# Side-chain requirements for a minibinder against a bacterial transposase

The site on this bacterial transposase mixes positive charge with exposed nonpolar surface. Lysines and arginines lie among tyrosine and proline rings, so a binder must cover those rings while accommodating charged groups that are costly to separate from water.

Target sequence: MSKYDKMLEINHKQSVEKIQRAKLAIQEMIEEEDKVTVPKLIQKTGLSRGFFYKNPEVRKAVDHALQLQAGMVDKRRKILDMAMDSRILQLEQQVAKLKRENETLRKENETMRKALNKRDLNLIKNF

Starting sequence of the 91-residue minibinder: STLPEIEIEFAYLVKQFAQDFLDILEMYEKGEISAEQLLKMLLLLKKDLEKIIREIEAEESSPKLEELKKEFEEIKRMTEEAIKEAEEMLS

Folding the sequences together gives this model.
Amino acid sequence: MSKYDKMLEINHKQSVEKIQRAKLAIQEMIEEEDKVTVPKLIQKTGLSRGFFYKNPEVRKAVDHALQLQAGMVDKRRKILDMAMDSRILQLEQQVAKLKRENETLRKENETMRKALNKRDLNLIKNF
Amino acid sequence: STLPEIEIEFAYLVKQFAQDFLDILEMYEKGEISAEQLLKMLLLLKKDLEKIIREIEAEESSPKLEELKKEFEEIKRMTEEAIKEAEEMLS
């Protein structure tokens, strides 16, 4: 057996072990009734995001778990997506409001500064 | 892989990266992860977004791939804004 053949065997065995770890983590989350998410799977397994989305067997396992759980929470997910868009809109409206208030306060501050300067000049002139 | 197959794959990945961003935020809002964990997950997502943007840039250009690249860039921009907010919470 060549050194090259031995290295290929080791790499294949490591790939199989990673796939088994990913599938086990997915199954455990389903059994625990935890929402399966790739960020949690990364945290639980130490495997990369690309591994979960690009490895054919793991990608299928993730997609199947998401489809299984999505049937129960699909309505909630649509509401969350709408709430996120609404939250962005509300924040943009709040930023616009605060910008207008800030500009108004800046103009009021300048008007008061000009009035104080004129008052000070009038005091000097009356002496 | 053919150009249409490449375009389909990146379209799939755009949806998955957007999903990951939303899931991270939801976990924080529900109290399932801390602000430190939120920041860690967002930083990792940003690193992976930078990688996928380089991968799509390495492909032969097409109007669809440019559109998908812009979608990844938008997810990255939102992730960067969320990172700033998380950093402020921890300071």
């Amino acid at each position: 057996m060549s050194k090259y053949d031995k290295m290929l065997e080791i790499n294949h065995k490591q790939s199989v072990e990673k796939i088994q770890r990913a599938k086990l983590a997915i199954q455990e989350m389903i059994e625990e009734e935890d929402k399966v998410t790739v960020p949690k799977l990364i945290q639980k397994t130490g495997l990369s995001r690309g591994f979960f989305y690009k490895n054919p067997e793991v990608r299928k396992a993730v997609d199947h778990a998401l489809q299984l759980q999505a049937g129960m929470v699909d309505k909630r997910r649509k509401i969350l997506d709408m709430a996120m868009d609404s939250r962005i809109l509300q924040l943009e409206q709040q930023v616009a409001k605060l910008k207008r208030e800030n500009e108004t306060l800046r103009k009021e501050n300048e008007t008061m500064r000009k009035a104080l300067n004129k008052r000070d000049l009038n005091l000097i002139k009356n002496f | 892989s053919t150009l249409p197959e490449i375009e389909i794959e990146f379209a799939y990945l755009v949806k998955q990266f957007a999903q990951d961003f939303l899931d991270i935020l939801e976990m924080y809002e529900k109290g399932e992860i801390s602000a430190e964990q939120l920041l860690k997950m967002l930083l990792l997502l940003k690193k992976d977004l930078e990688k996928i943007i380089r991968e799509i840039e390495a492909e032969e250009s097409s109007p669809k791939l440019e559109e998908l690249k812009k979608e990844f860039e938008e997810i990255k921009r939102m992730t960067e804004e969320a990172i700033k907010e998380a950093e402020e919470m921890l300071s």

All structures are computer models, and their effects on binding are predicted by scoring rather than measured.

In the starting model, binder helix 1 runs past target R59, Y53, R49, P39 and K35. The following loop reaches target K40, and helix 2 meets target P39, Q43, R49 and K54. Each round is compared with the parent sequence, the best design up to that point, and its edits are carried forward only where stated.

## L13→V and E26→F

Together, L13→V and E26→F in helix 1 leave the design about level with the parent sequence by the score. Binder L13 rests against target Y53 and binder E26 forms a salt bridge with target K35, whereas neither replacement keeps a persistent contact. These interactions appear dispensable in this combination, but the parent sequence stays unchanged.

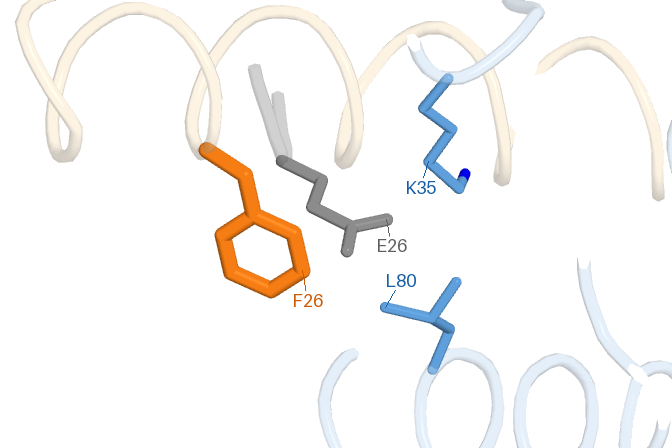
E26→F is shown near target K35 and L80, with the old side chain gray, the new one orange and target residues blue. Each close-up shows one of several predicted models, with close polar atoms joined by dashes; only those that persist from model to model count as bonds in the text.

## D48→K

D48→K in helix 2 is far inferior by the score. The aspartate lies against target R49 and forms a salt bridge with it, while the lysine variant cannot be placed reliably on the target. Reversing the charge probably turns an attraction into a repulsion.

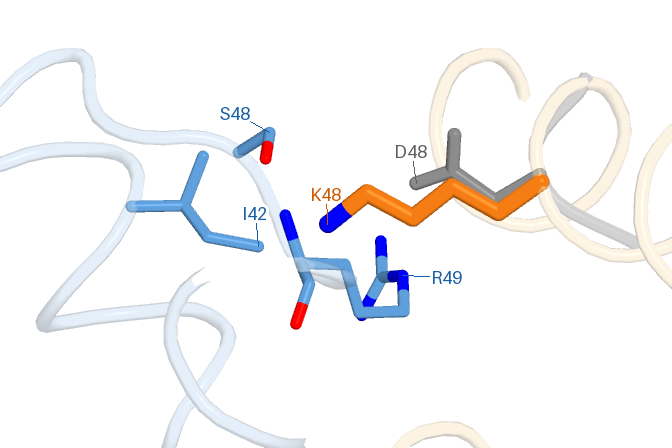
D48→K is overlaid on the parent pose beside target I42, S48 and R49.

## Q16→P and L44→S

The variant carrying Q16→P and L44→S is inferior by the score. Binder Q16 in helix 1 sits against target Y53, and binder L44 in helix 2 grazes target I42 and R49. After the edits, the binding geometry is uncertain. Proline may disrupt the backbone hydrogen bonds of helix 1, although its effect cannot be separated from that of serine.

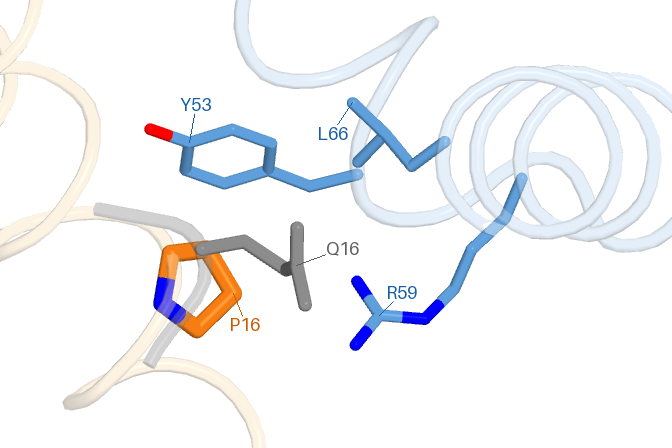
Q16→P is shown with target Y53, R59 and L66.

## M41→I

By the score, M41→I is markedly inferior. From helix 2, methionine contacts target P39 and Q43, but with isoleucine no dependable complex emerges. Both residues are hydrophobic, which suggests that shape matters: the shorter, β-branched isoleucine may lack the reach and flexibility of methionine.

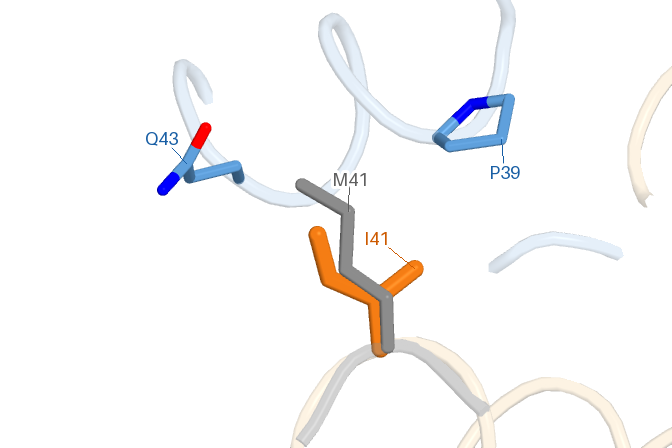
M41→I is superimposed on the parent pose near target P39 and Q43.

## Q16→I and M27→N

Combining Q16→I with M27→N gives a design far inferior by the score. In the parent sequence, these helix 1 positions lean on target Y53 and K40, respectively, whereas the variant has no well-defined placement. Branching beside the tyrosine, loss of nonpolar cover along the lysine, or both could be responsible.

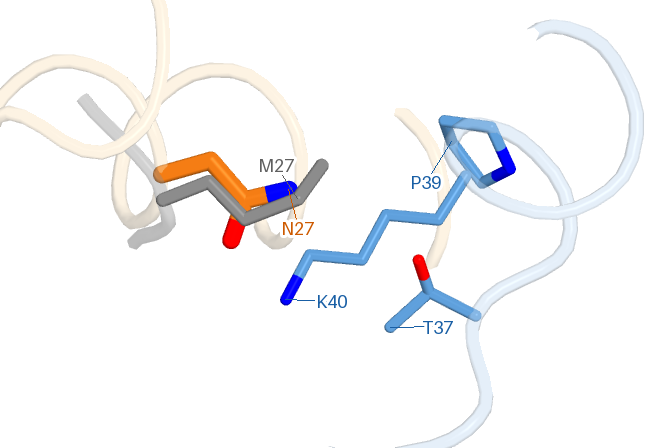
M27→N appears with target T37, P39 and K40.

## Q16→E

Q16→E is roughly equivalent to the parent sequence by the score and is not adopted. Glutamate lies against target Y53 just as glutamine does. Their nearly identical shapes suggest that this contact depends more on fit than on charge.

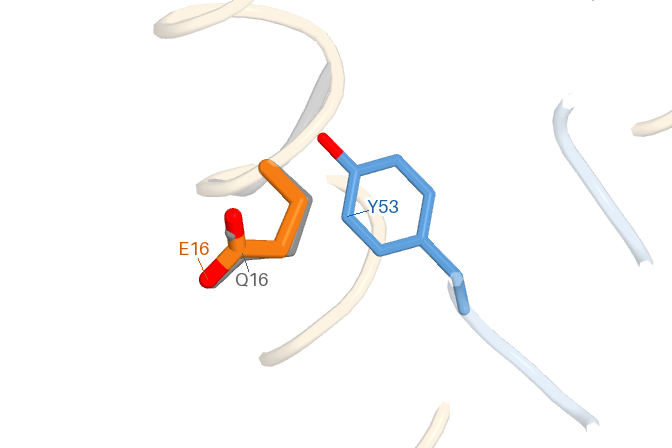
Q16→E is shown beside target Y53, with the parent binder overlaid on the new pose.

## L22→Y

L22→Y is superior by the score and enters the parent sequence. Neither leucine nor tyrosine at this helix 1 position holds a lasting contact with the target, so the contacts do not explain the gain.

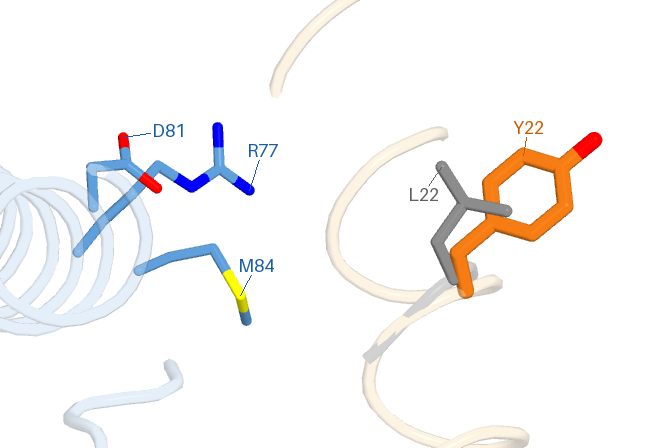
L22→Y is drawn with target R77, D81 and M84.

## Q16→Y and D48→N

With Q16→Y and D48→N, the design is greatly inferior by the score. The original residues supply packing against target Y53 and a salt bridge to target R49, and the variant cannot be docked with confidence. Asparagine removes the charge facing the arginine while tyrosine adds bulk to helix 1, and either could account for the decline.

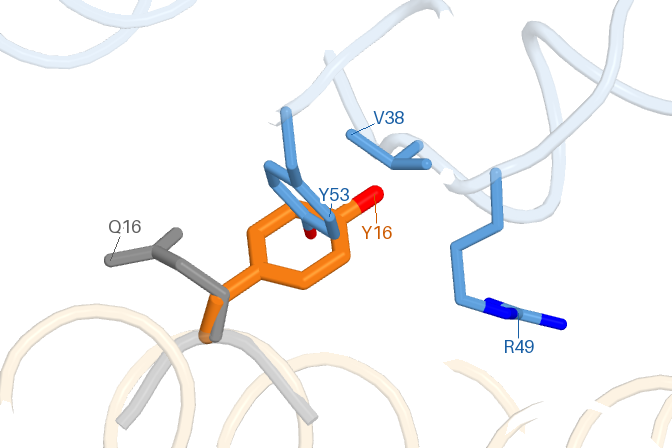
Q16→Y is laid over the parent pose with target V38, R49 and Y53.

## I52→E

I52→E proves superior by the score and is carried forward. Isoleucine in helix 2 only brushes K54, in a target loop, whereas glutamate forms a salt bridge with it, joining binder E55. Binder L13 also gains packing against this lysine. The benefit plausibly comes from engaging both its charged tip and its hydrocarbon stem.

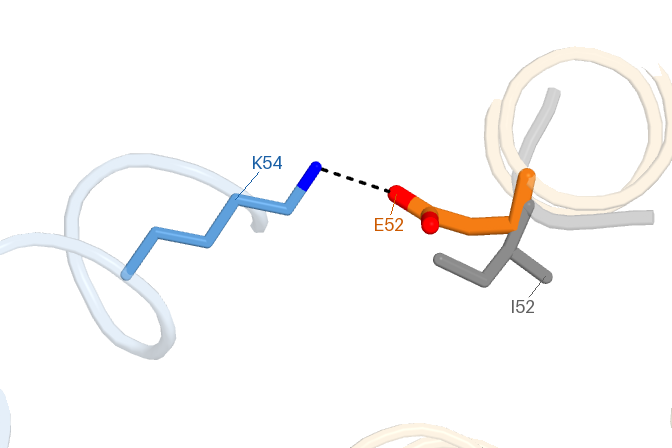
I52→E is shown next to target K54.

## F17→Q

F17→Q in helix 1 is far inferior by the score. The phenyl ring lies against target R49, and with glutamine the modelled arrangement becomes unreliable. An aromatic face can offer arginine broad packing and cation–π attraction, which a flexible amide probably cannot replace.

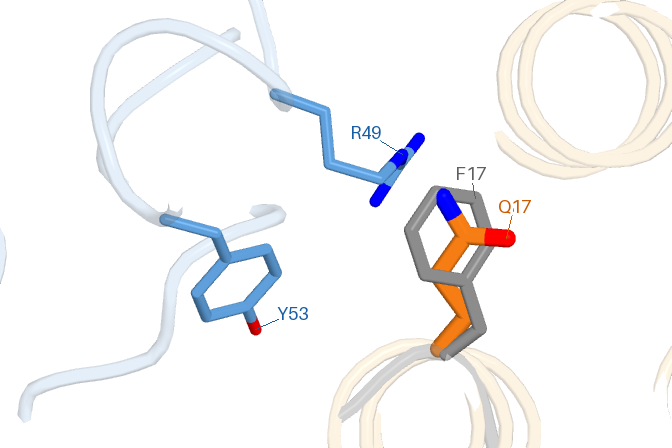
F17→Q is overlaid on the parent pose near target R49 and Y53.

## I8→A and Q19→R

The pair I8→A and Q19→R is superior by the score, and both helix 1 edits join the parent sequence. Binder position 8 has no sustained target contact before or after. Binder Q19 likewise has none, while the longer arginine lightly touches target Y53 and L66. Such marginal contact explains little, and this round does not isolate either edit.

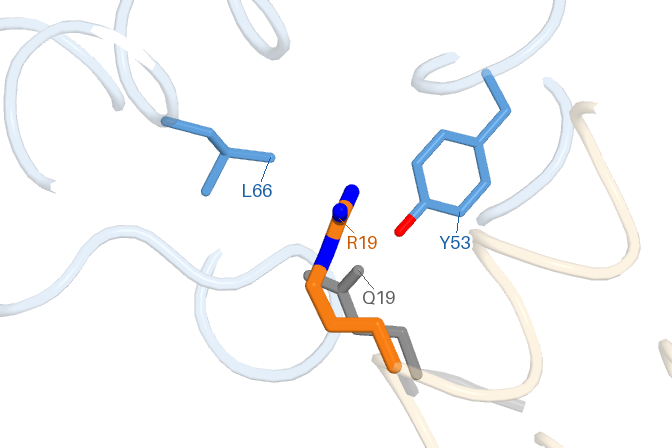
Q19→R appears with target Y53 and L66.

## E9→W

By the score, E9→W is sharply inferior. Glutamate in helix 1 forms a salt bridge with target R59, whereas tryptophan settles against target K54. Binder Y12 also loses a hydrogen bond that it makes to target D63 in the parent sequence, and binder K51 comes close to the like-charged target K54. The new packing apparently cannot offset these polar costs.

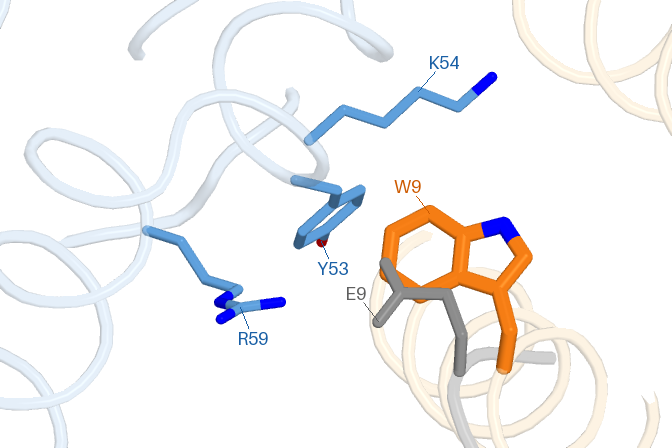
E9→W is shown with target Y53, K54 and R59.

## D20→T

D20→T yields a design far inferior by the score. From helix 1, aspartate nestles against target P39 and Y53, hydrogen-bonds to that tyrosine and forms a salt bridge with target R49. The threonine variant has no trustworthy binding mode, probably because a neutral hydroxyl cannot fill the combined roles of the carboxylate.

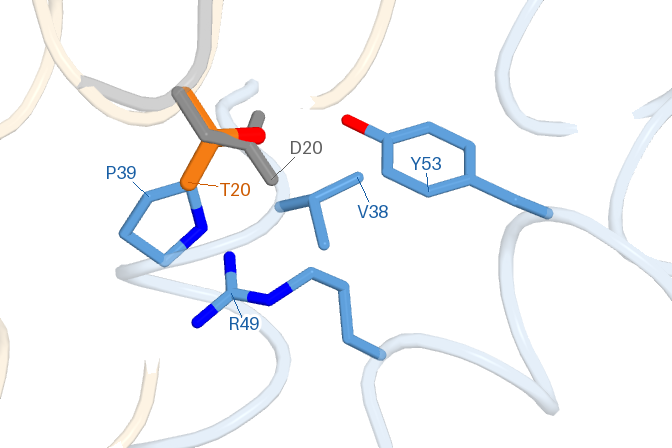
D20→T is superimposed on the parent pose among target V38, P39, R49 and Y53.

## D20→Y

D20→Y is also markedly inferior by the score. The aspartate's network with target P39, R49 and Y53 gives way to an uncertain placement of the binder. Tyrosine can form hydrogen bonds, but it lacks the negative charge and may be too large for this space.

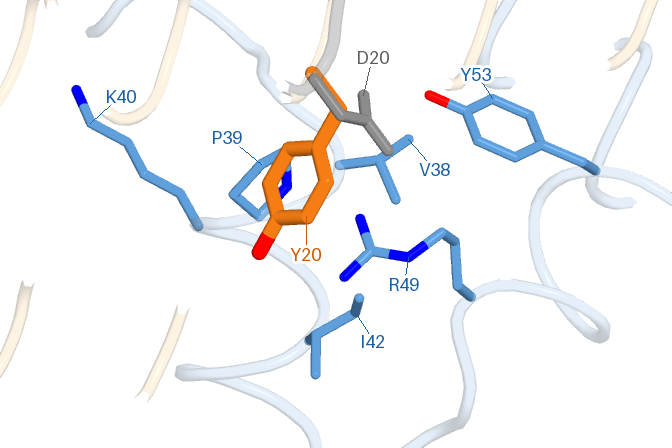
D20→Y is laid over the parent pose with target V38, P39, K40, I42, R49 and Y53.

## D20→M

The D20→M variant is inferior by the score. The binder adopts a different pose, with methionine against target K75 and R76 instead of the aspartate's partners, target P39, R49 and Y53. Although the decline is smaller than with threonine or tyrosine, it gives no evidence that methionine suits the original site.

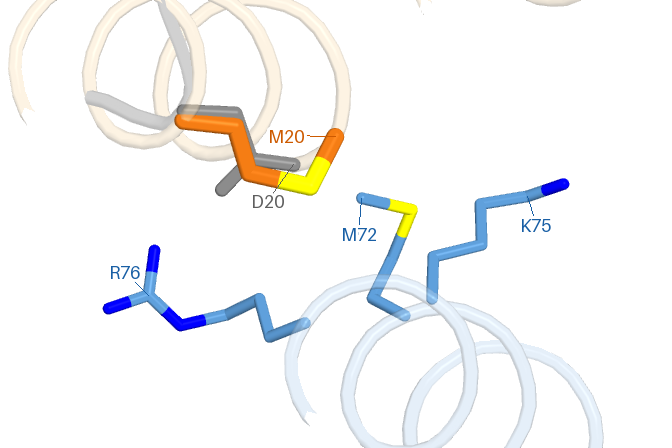
D20→M is shown with target M72, K75 and R76, with the parent binder overlaid on the new pose.

## L13→A

L13→A is inferior to the parent sequence by the score. Leucine now contacts both target Y53 and K54, and alanine maintains neither contact. Valine also lost contact yet was tolerated alongside E26→F, so the cost here may reflect the still smaller alanine or the lysine packing acquired since that round.

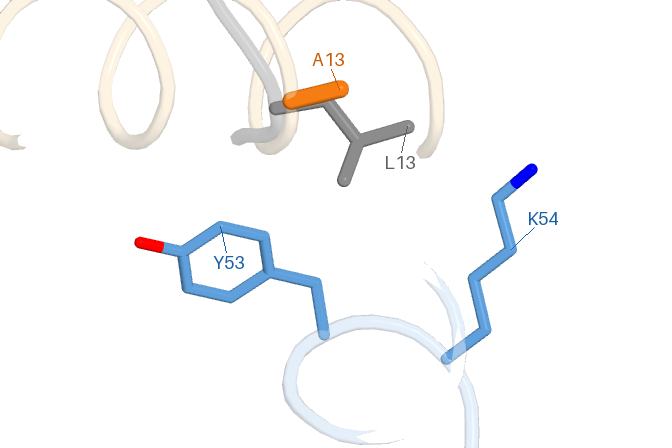
L13→A is drawn beside target Y53 and K54.

## Y12→G

Y12→G leaves the design greatly inferior by the score. Tyrosine lies against target Y53 and R59 and hydrogen-bonds to target D63, while glycine makes no stable contact. Losing these interactions is the likely cause, and the flexibility of glycine may also loosen helix 1.

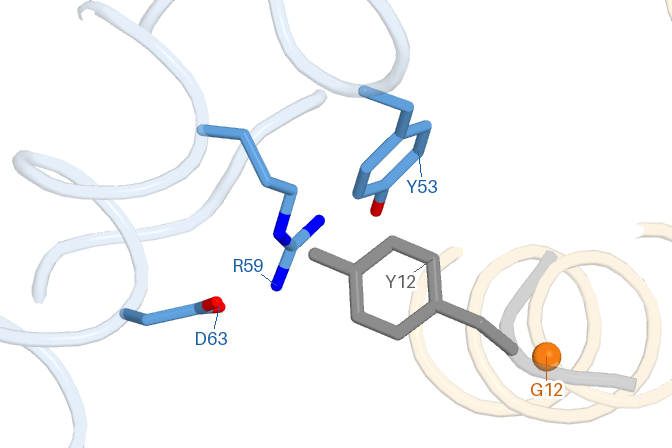
Y12→G is shown with target Y53, R59 and D63.

## Q16→W

By the score, Q16→W is far inferior. Tryptophan keeps the contact with target Y53 and adds one with target L66, against which binder R19 now also packs. These added contacts do not explain the loss. Given that glutamate is tolerated, one possibility is that the bulky ring strains the surrounding fit.

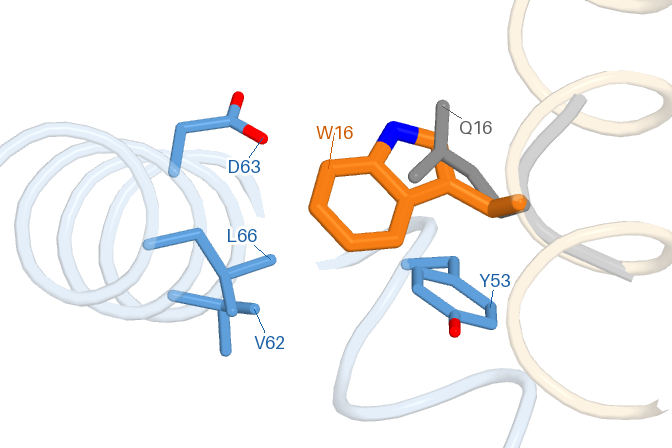
Q16→W appears among target Y53, V62, D63 and L66.

## D20→L and M27→D

Together, D20→L and M27→D are markedly inferior by the score, and the variant's position on the target is unresolved. Leucine cannot reproduce the aspartate's polar bonds to target R49 and Y53, while the second edit removes the methionine lying against target K40. Any attraction between the new aspartate and that lysine seems insufficient, though the individual effects are unknown.

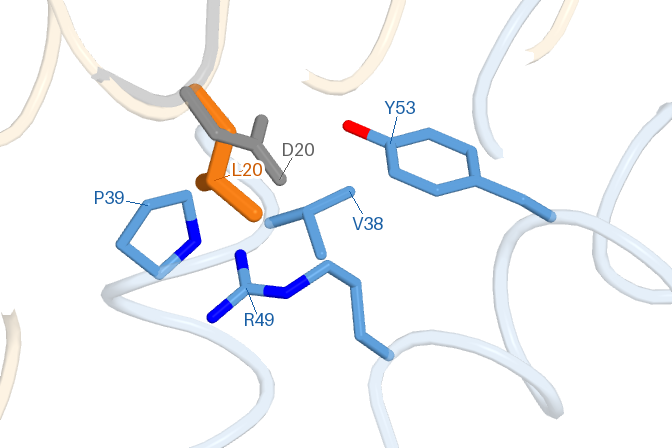
D20→L is overlaid on the parent pose near target V38, P39, R49 and Y53.

## The design with I8→A, Q19→R, L22→Y and I52→E

The best design overall carries I8→A, Q19→R, L22→Y and I52→E. It is far superior to the starting sequence by the score, and its interface is predicted with confidence.

Final sequence: STLPEIEAEFAYLVKQFARDFYDILEMYEKGEISAEQLLKMLLLLKKDLEKEIREIEAEESSPKLEELKKEFEEIKRMTEEAIKEAEEMLS

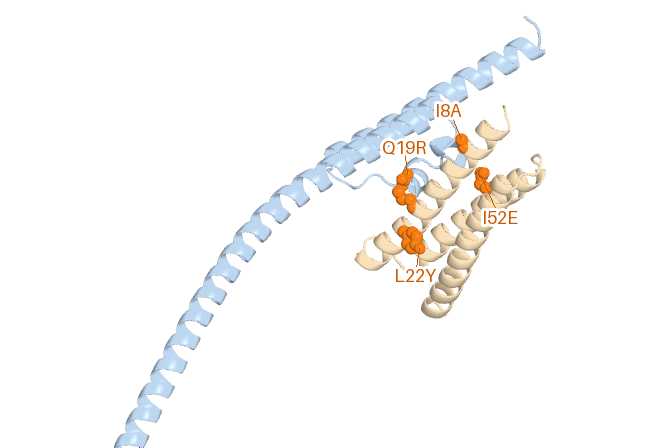
The whole final complex is shown with the target pale blue, the binder pale orange and the side chains that differ from the start as orange spheres.

## What this target wants from a binder

The predictions favor carboxylates facing the target's basic residues. Binder D20 links target R49 and Y53, and every replacement tried is inferior. Binder D48 also pairs with target R49, binder E9 with target R59, and binder E52 and E55 with target K54. The salt bridge from binder E26 to target K35 appears less important.

Among these charges, the models favor closely fitted packing: aromatic rings at binder positions 12 and 17, leucine over alanine at 13, flexible methionine at 41, and a slender glutamine or glutamate at 16. Binder Y22 and the combination of A8 with R19 are also favored, without a clear explanation from the contacts.

The predictions argue against placing a positive charge opposite target R49, trading the acids at binder positions 9 and 20 for neutral side chains, stripping away the aromatic contacts, or putting tryptophan at binder position 16. At this site, neither similar hydrophobicity nor added contact ensures that predicted affinity is preserved.